# Minibinder mutants against zebrafish thioredoxin domain-containing protein 17

The target is thioredoxin domain-containing protein 17 from Danio rerio.

Target sequence: MSKYEEVAVHGYEEFCKAVSDRKGKEIFAYFSGDKDEHGKSWCPDCVKAEPVVRAELPHLPEGTVFIYCQVGDRPYWKDSNNDFKKTLKLTGVPTLLRYGTPQKLVEEECFKADLVRMMFTED

Starting binder sequence: NRAYRYFKEAVRRFKYMLAMSRRERERFLRMLRRAHALLKEDIRMYKRAGDRRRYLRYKKMKHIVFRQKVKVILELSNQ

All structures and outcomes here are computed predictions, and none has been tested experimentally.

## 1. K62H

With K62H, the binder is predicted to bind the target more avidly than the starting design does. K62, on binder helix 3, hydrogen bonds to the backbone of target D123, whereas H62 only grazes target Q103 and D123. The gains appear on binder helix 2: R33 now packs against target E122 and forms a salt bridge with it, and H36 meets target D123. The shorter side chain may leave room for helix 2 to settle against this acidic end of the target. K62H becomes the baseline.

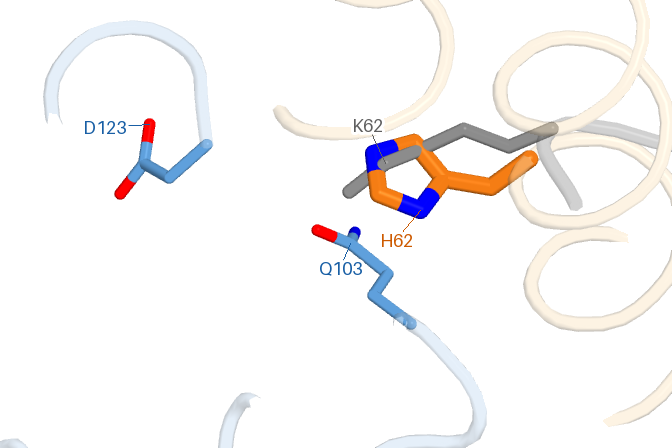
K62H beside target Q103 and D123, with the old side chain in gray, the new one in orange and target residues in blue. Each close-up shows one of several predicted models, with close polar atoms joined by dashes; the discussion ignores those that don't recur across predictions.

## 2. S77D

Consider S77D, which tends to leave predicted binding alone. S77, near the end of binder helix 3, makes only glancing contact with target K112, and D77 puts a negative charge near target D114. Binder I73 loses contact with target D114 and M118, while binder R44 gains a salt bridge to target D123 and binder F66 reaches target K104. These changes may offset one another. The baseline keeps S77.

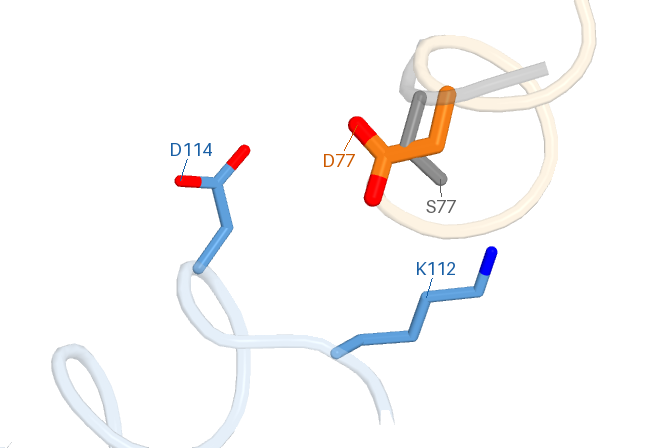
S77D with target K112 and D114.

## 3. F66W

F66W — predicted call: worse. F66, on binder helix 3, rests against target Q103, M118 and M119, and tryptophan keeps the same partners. Helix 3 gains some contacts, including a salt bridge from K71 to target E109, but binder R33 and H36 lose their hold on target E122 and D123. The larger ring plausibly fits only at the expense of helix 2. The baseline keeps F66.

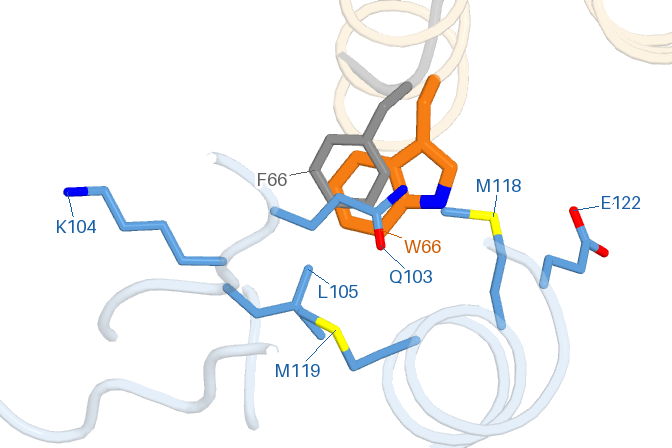
F66W among target residues including Q103, M118 and M119.

## 4. V70W

Engineered into the baseline, the V70W mutation greatly loosens modelled binding. V70, on binder helix 3, sits against target L115. W70 instead contacts target Q103, K104, L105, M118 and M119 and hydrogen bonds to the K104 backbone, but the whole binder shifts. Binder F66 moves off target Q103 and M118 toward T101 and P102, and binder R33 stops packing against target E122. The indole seems to take over space that F66 occupies in the baseline, so its many contacts come at the cost of the original fit. V70 stays.

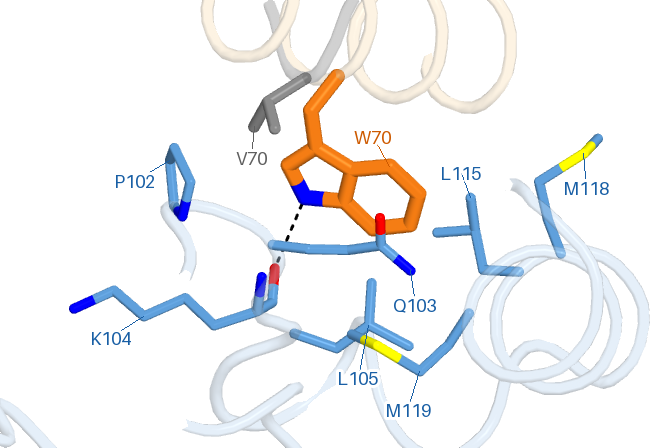
V70W, with the old binder laid onto the new pose, near target Q103, K104, L105, L115, M118 and M119.

## 5. F66L

Predicted binding to the target, given F66L, drops sharply. The baseline phenylalanine lies against target Q103, M118 and M119, but the leucine mutant cannot be placed reliably on the target, so its contacts cannot be read. Aromatic rings often pair well with methionine, and leucine may cover too little of this patch. Together with F66W, the result suggests a need for a ring of about phenylalanine's size. F66 stays.

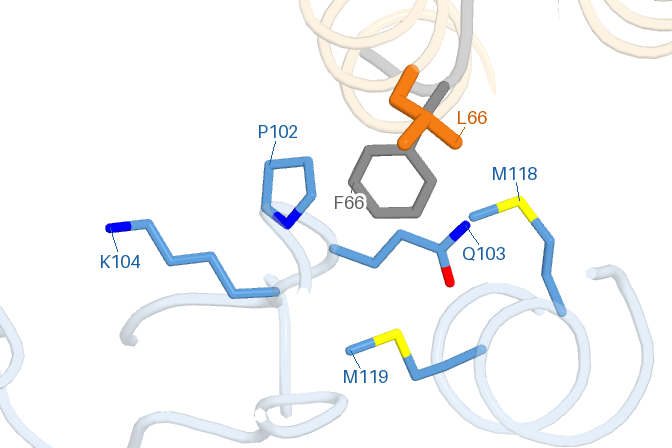
F66L with target P102, Q103, K104, M118 and M119.

## 6. K40Y

Entry K40Y — computed effect: slightly favorable for binding. K40, on binder helix 2, packs against target D123 and forms a salt bridge with it. Tyrosine gives up the charge pair but keeps the packing, and binder H62 gains a hydrogen bond to the D123 backbone. An exposed salt bridge is often worth little, so the ring and the new bond may just outweigh its loss. The baseline becomes K40Y+K62H.

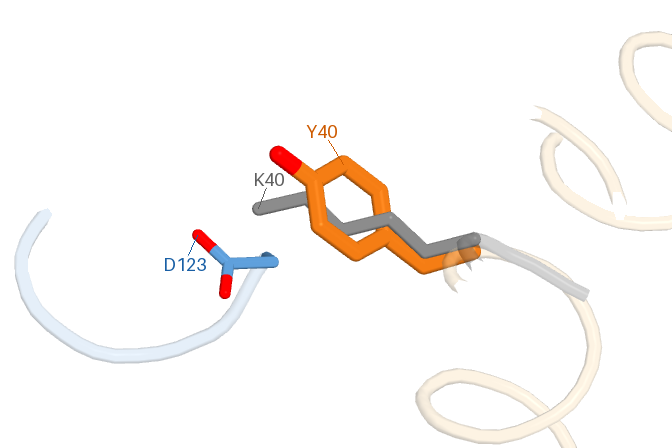
K40Y next to target D123.

## 7. N78W

With N78W, the binder is expected to bind the target much as before. Position 78 lies at the end of binder helix 3, where neither asparagine nor tryptophan holds a lasting contact with the target in this comparison. Added hydrophobic surface presumably earns nothing without a partner to bury it against. The baseline keeps N78.

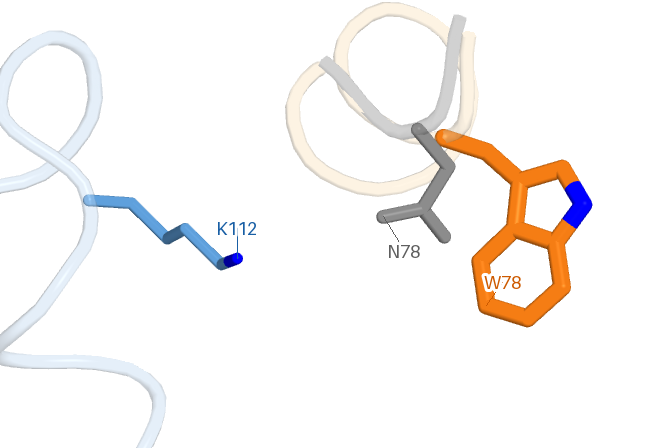
N78W shown with target K112.

## 8. R67W

Consider R67W, which is predicted to worsen binding severely. R67, on binder helix 3, hydrogen bonds to the backbone of target K104 and forms a salt bridge with target E109. Tryptophan finds no stable contact, and binder I73 also loses target M118. New contacts from binder H36 to the target D123 backbone and from binder F66 to target K104 do not compensate. This polar spot appears to suit a long, flexible, positive side chain better than a rigid, neutral ring. R67 stays.

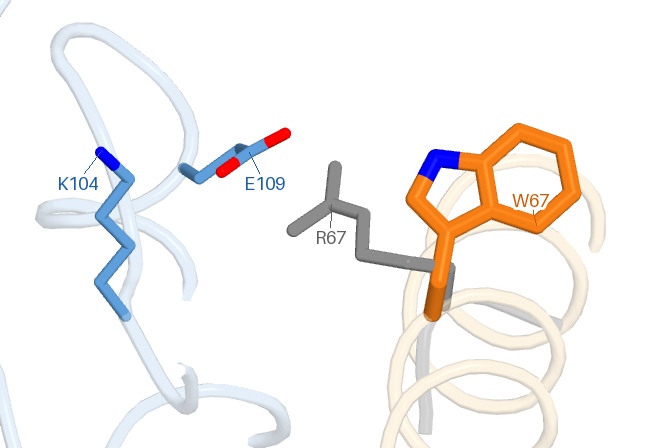
R67W with target K104 and E109.

## 9. I73Y

I73Y — predicted call: far worse. I73, on binder helix 3, lies against target D114, L115 and M118. Tyrosine keeps these partners and adds a hydrogen bond to target E122, and binder H36 and F66 gain contacts too. Binder R67, however, loses its bond to the target K104 backbone. The contacts alone do not explain so large a drop; the long ring may fit poorly where compact isoleucine sits. I73 stays.

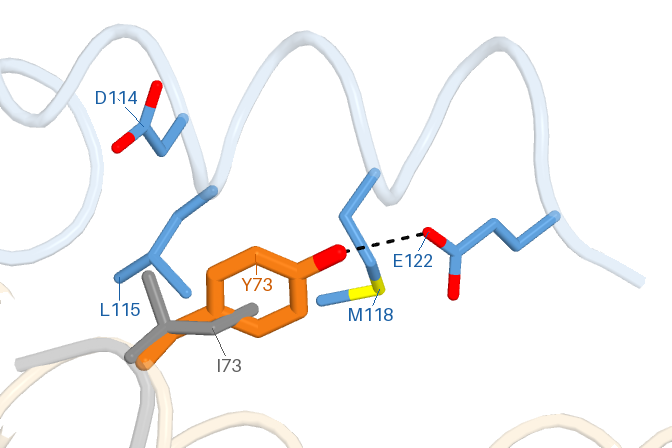
I73Y among target D114, L115, M118 and E122.

## 10. H63E

Engineered into the baseline, the H63E mutation preserves predicted binding. Histidine and glutamate at this position on binder helix 3 both lean on target P102, and no other contact changes. The proline contact seems to depend on neither a ring nor a particular charge. The baseline keeps H63.

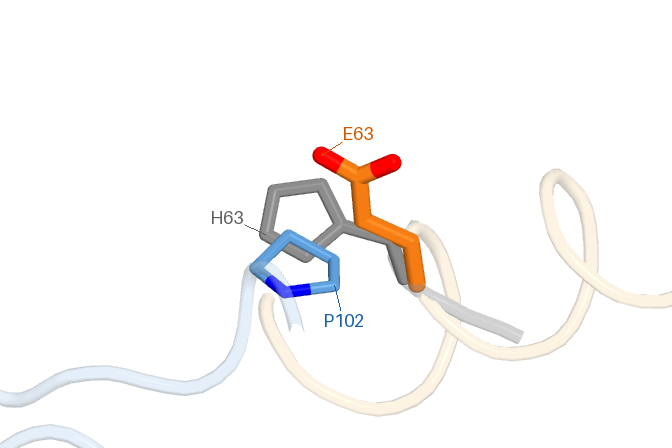
H63E next to target P102.

## 11. R33E

Modelled binding to the target, given R33E, falls steeply. R33, on binder helix 2, packs against target E122 and pairs with its charge, whereas E33 hardly reaches it. Binder H36 moves from target D123 to Q103 and E122, and binder H62 loses its bond to the D123 backbone. The charge reversal probably turns attraction into repulsion and unsettles the neighboring contacts around the target's acidic end. R33 stays.

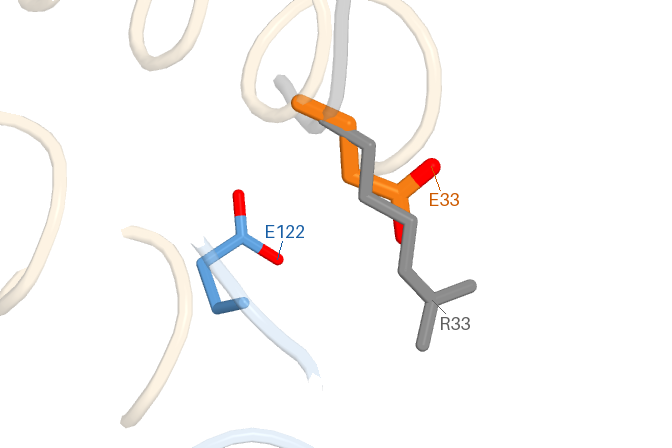
R33E with target E122.

## 12. L74Y

Entry L74Y — computed effect: slightly favorable for binding. L74, on binder helix 3, contacts target K112 and L115, and tyrosine keeps both while extending to target E108. Binder V70 also gains target L105 and E109, and binder N78 hydrogen bonds to target K112. The ring may cover more of this partly polar edge and help seat the helix. The baseline becomes K40Y+K62H+L74Y.

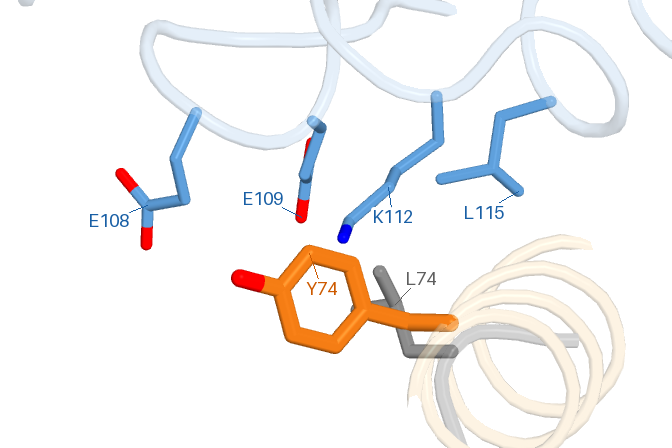
L74Y among target E108, E109, K112 and L115.

## 13. V70L

With V70L, the binder is predicted to bind the target far less avidly. Leucine touches target L105, E109 and L115, just as valine does. Its neighbors suffer: binder R67 loses its links to target K104 and E109, and binder Y74 loses target E108. Taken with V70W, this suggests a tight space in which even one extra carbon disturbs the seating of helix 3. V70 stays.

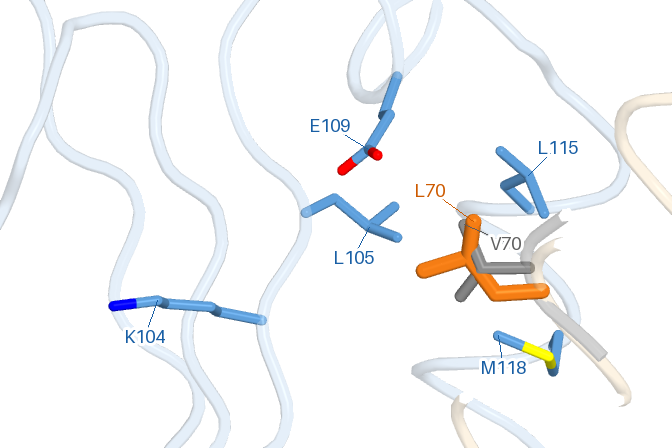
V70L with target K104, L105, E109, L115 and M118.

## 14. Y74F

Consider Y74F, which leaves computed binding about the same. Phenylalanine retains tyrosine's contacts with target E108, K112 and L115 and adds E109, while binder F66 picks up target K104. The hydroxyl looks dispensable, which points to the ring as the source of the small advantage over leucine. The baseline keeps Y74.

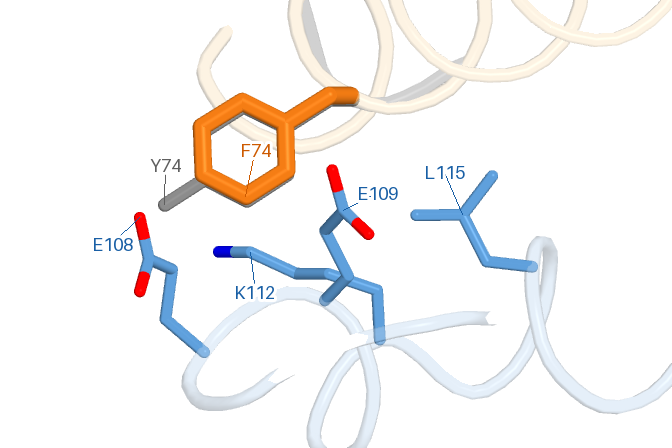
Y74F among target E108, E109, K112 and L115.

## 15. H63I

H63I — predicted call: no real difference. Isoleucine rests on target P102 as histidine and glutamate do, again suggesting a tolerant position. Binder Y74 gains target E109, while binder R67 loses its bond to the target K104 backbone and its salt bridge to E109. The contacts do not explain why this loss costs so little, and it cautions against blaming the drops with R67W, I73Y and V70L on those bonds alone. H63 stays.

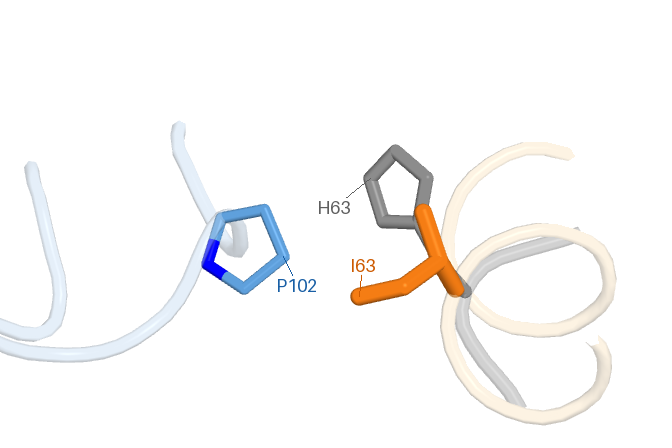
H63I next to target P102.

## The best design and what the target wants

The best design is K40Y+K62H+L74Y, which has a confidently modelled interface and is predicted to bind far better than the start.

Final binder sequence: NRAYRYFKEAVRRFKYMLAMSRRERERFLRMLRRAHALLYEDIRMYKRAGDRRRYLRYKKMHHIVFRQKVKVIYELSNQ

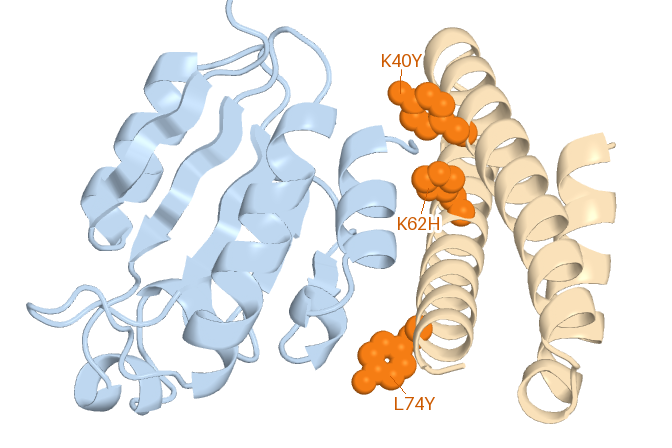
The whole final complex, with the target in pale blue, the binder in pale orange and the side chains of binder Y40, H62 and Y74 as orange spheres.

The predictions favor a closely fitted hydrophobic face on binder helix 3, set against target L105, L115, M118 and M119. That means phenylalanine at 66, small valine at 70 and compact isoleucine at 73. An aromatic ring at 74, either tyrosine or phenylalanine, adds a little at the edge.

Around this core, they favor arginine at binder positions 33 and 67, facing target E122 and E109 respectively. Binder K69 also contacts target M118 and E122, though no mutant tests it. Positive charge is not preferred everywhere: near target D123, histidine at 62 does better than lysine, and tyrosine at 40 does slightly better. Binder positions 63, 77 and 78 tolerate the substitutions tried.

The predictions argue against extra bulk at 66, 70 or 73, leucine in place of the ring at 66, tryptophan at 67 and a negative charge at 33. They favor side chains that preserve the fit of both helices over those that merely add contacts of their own.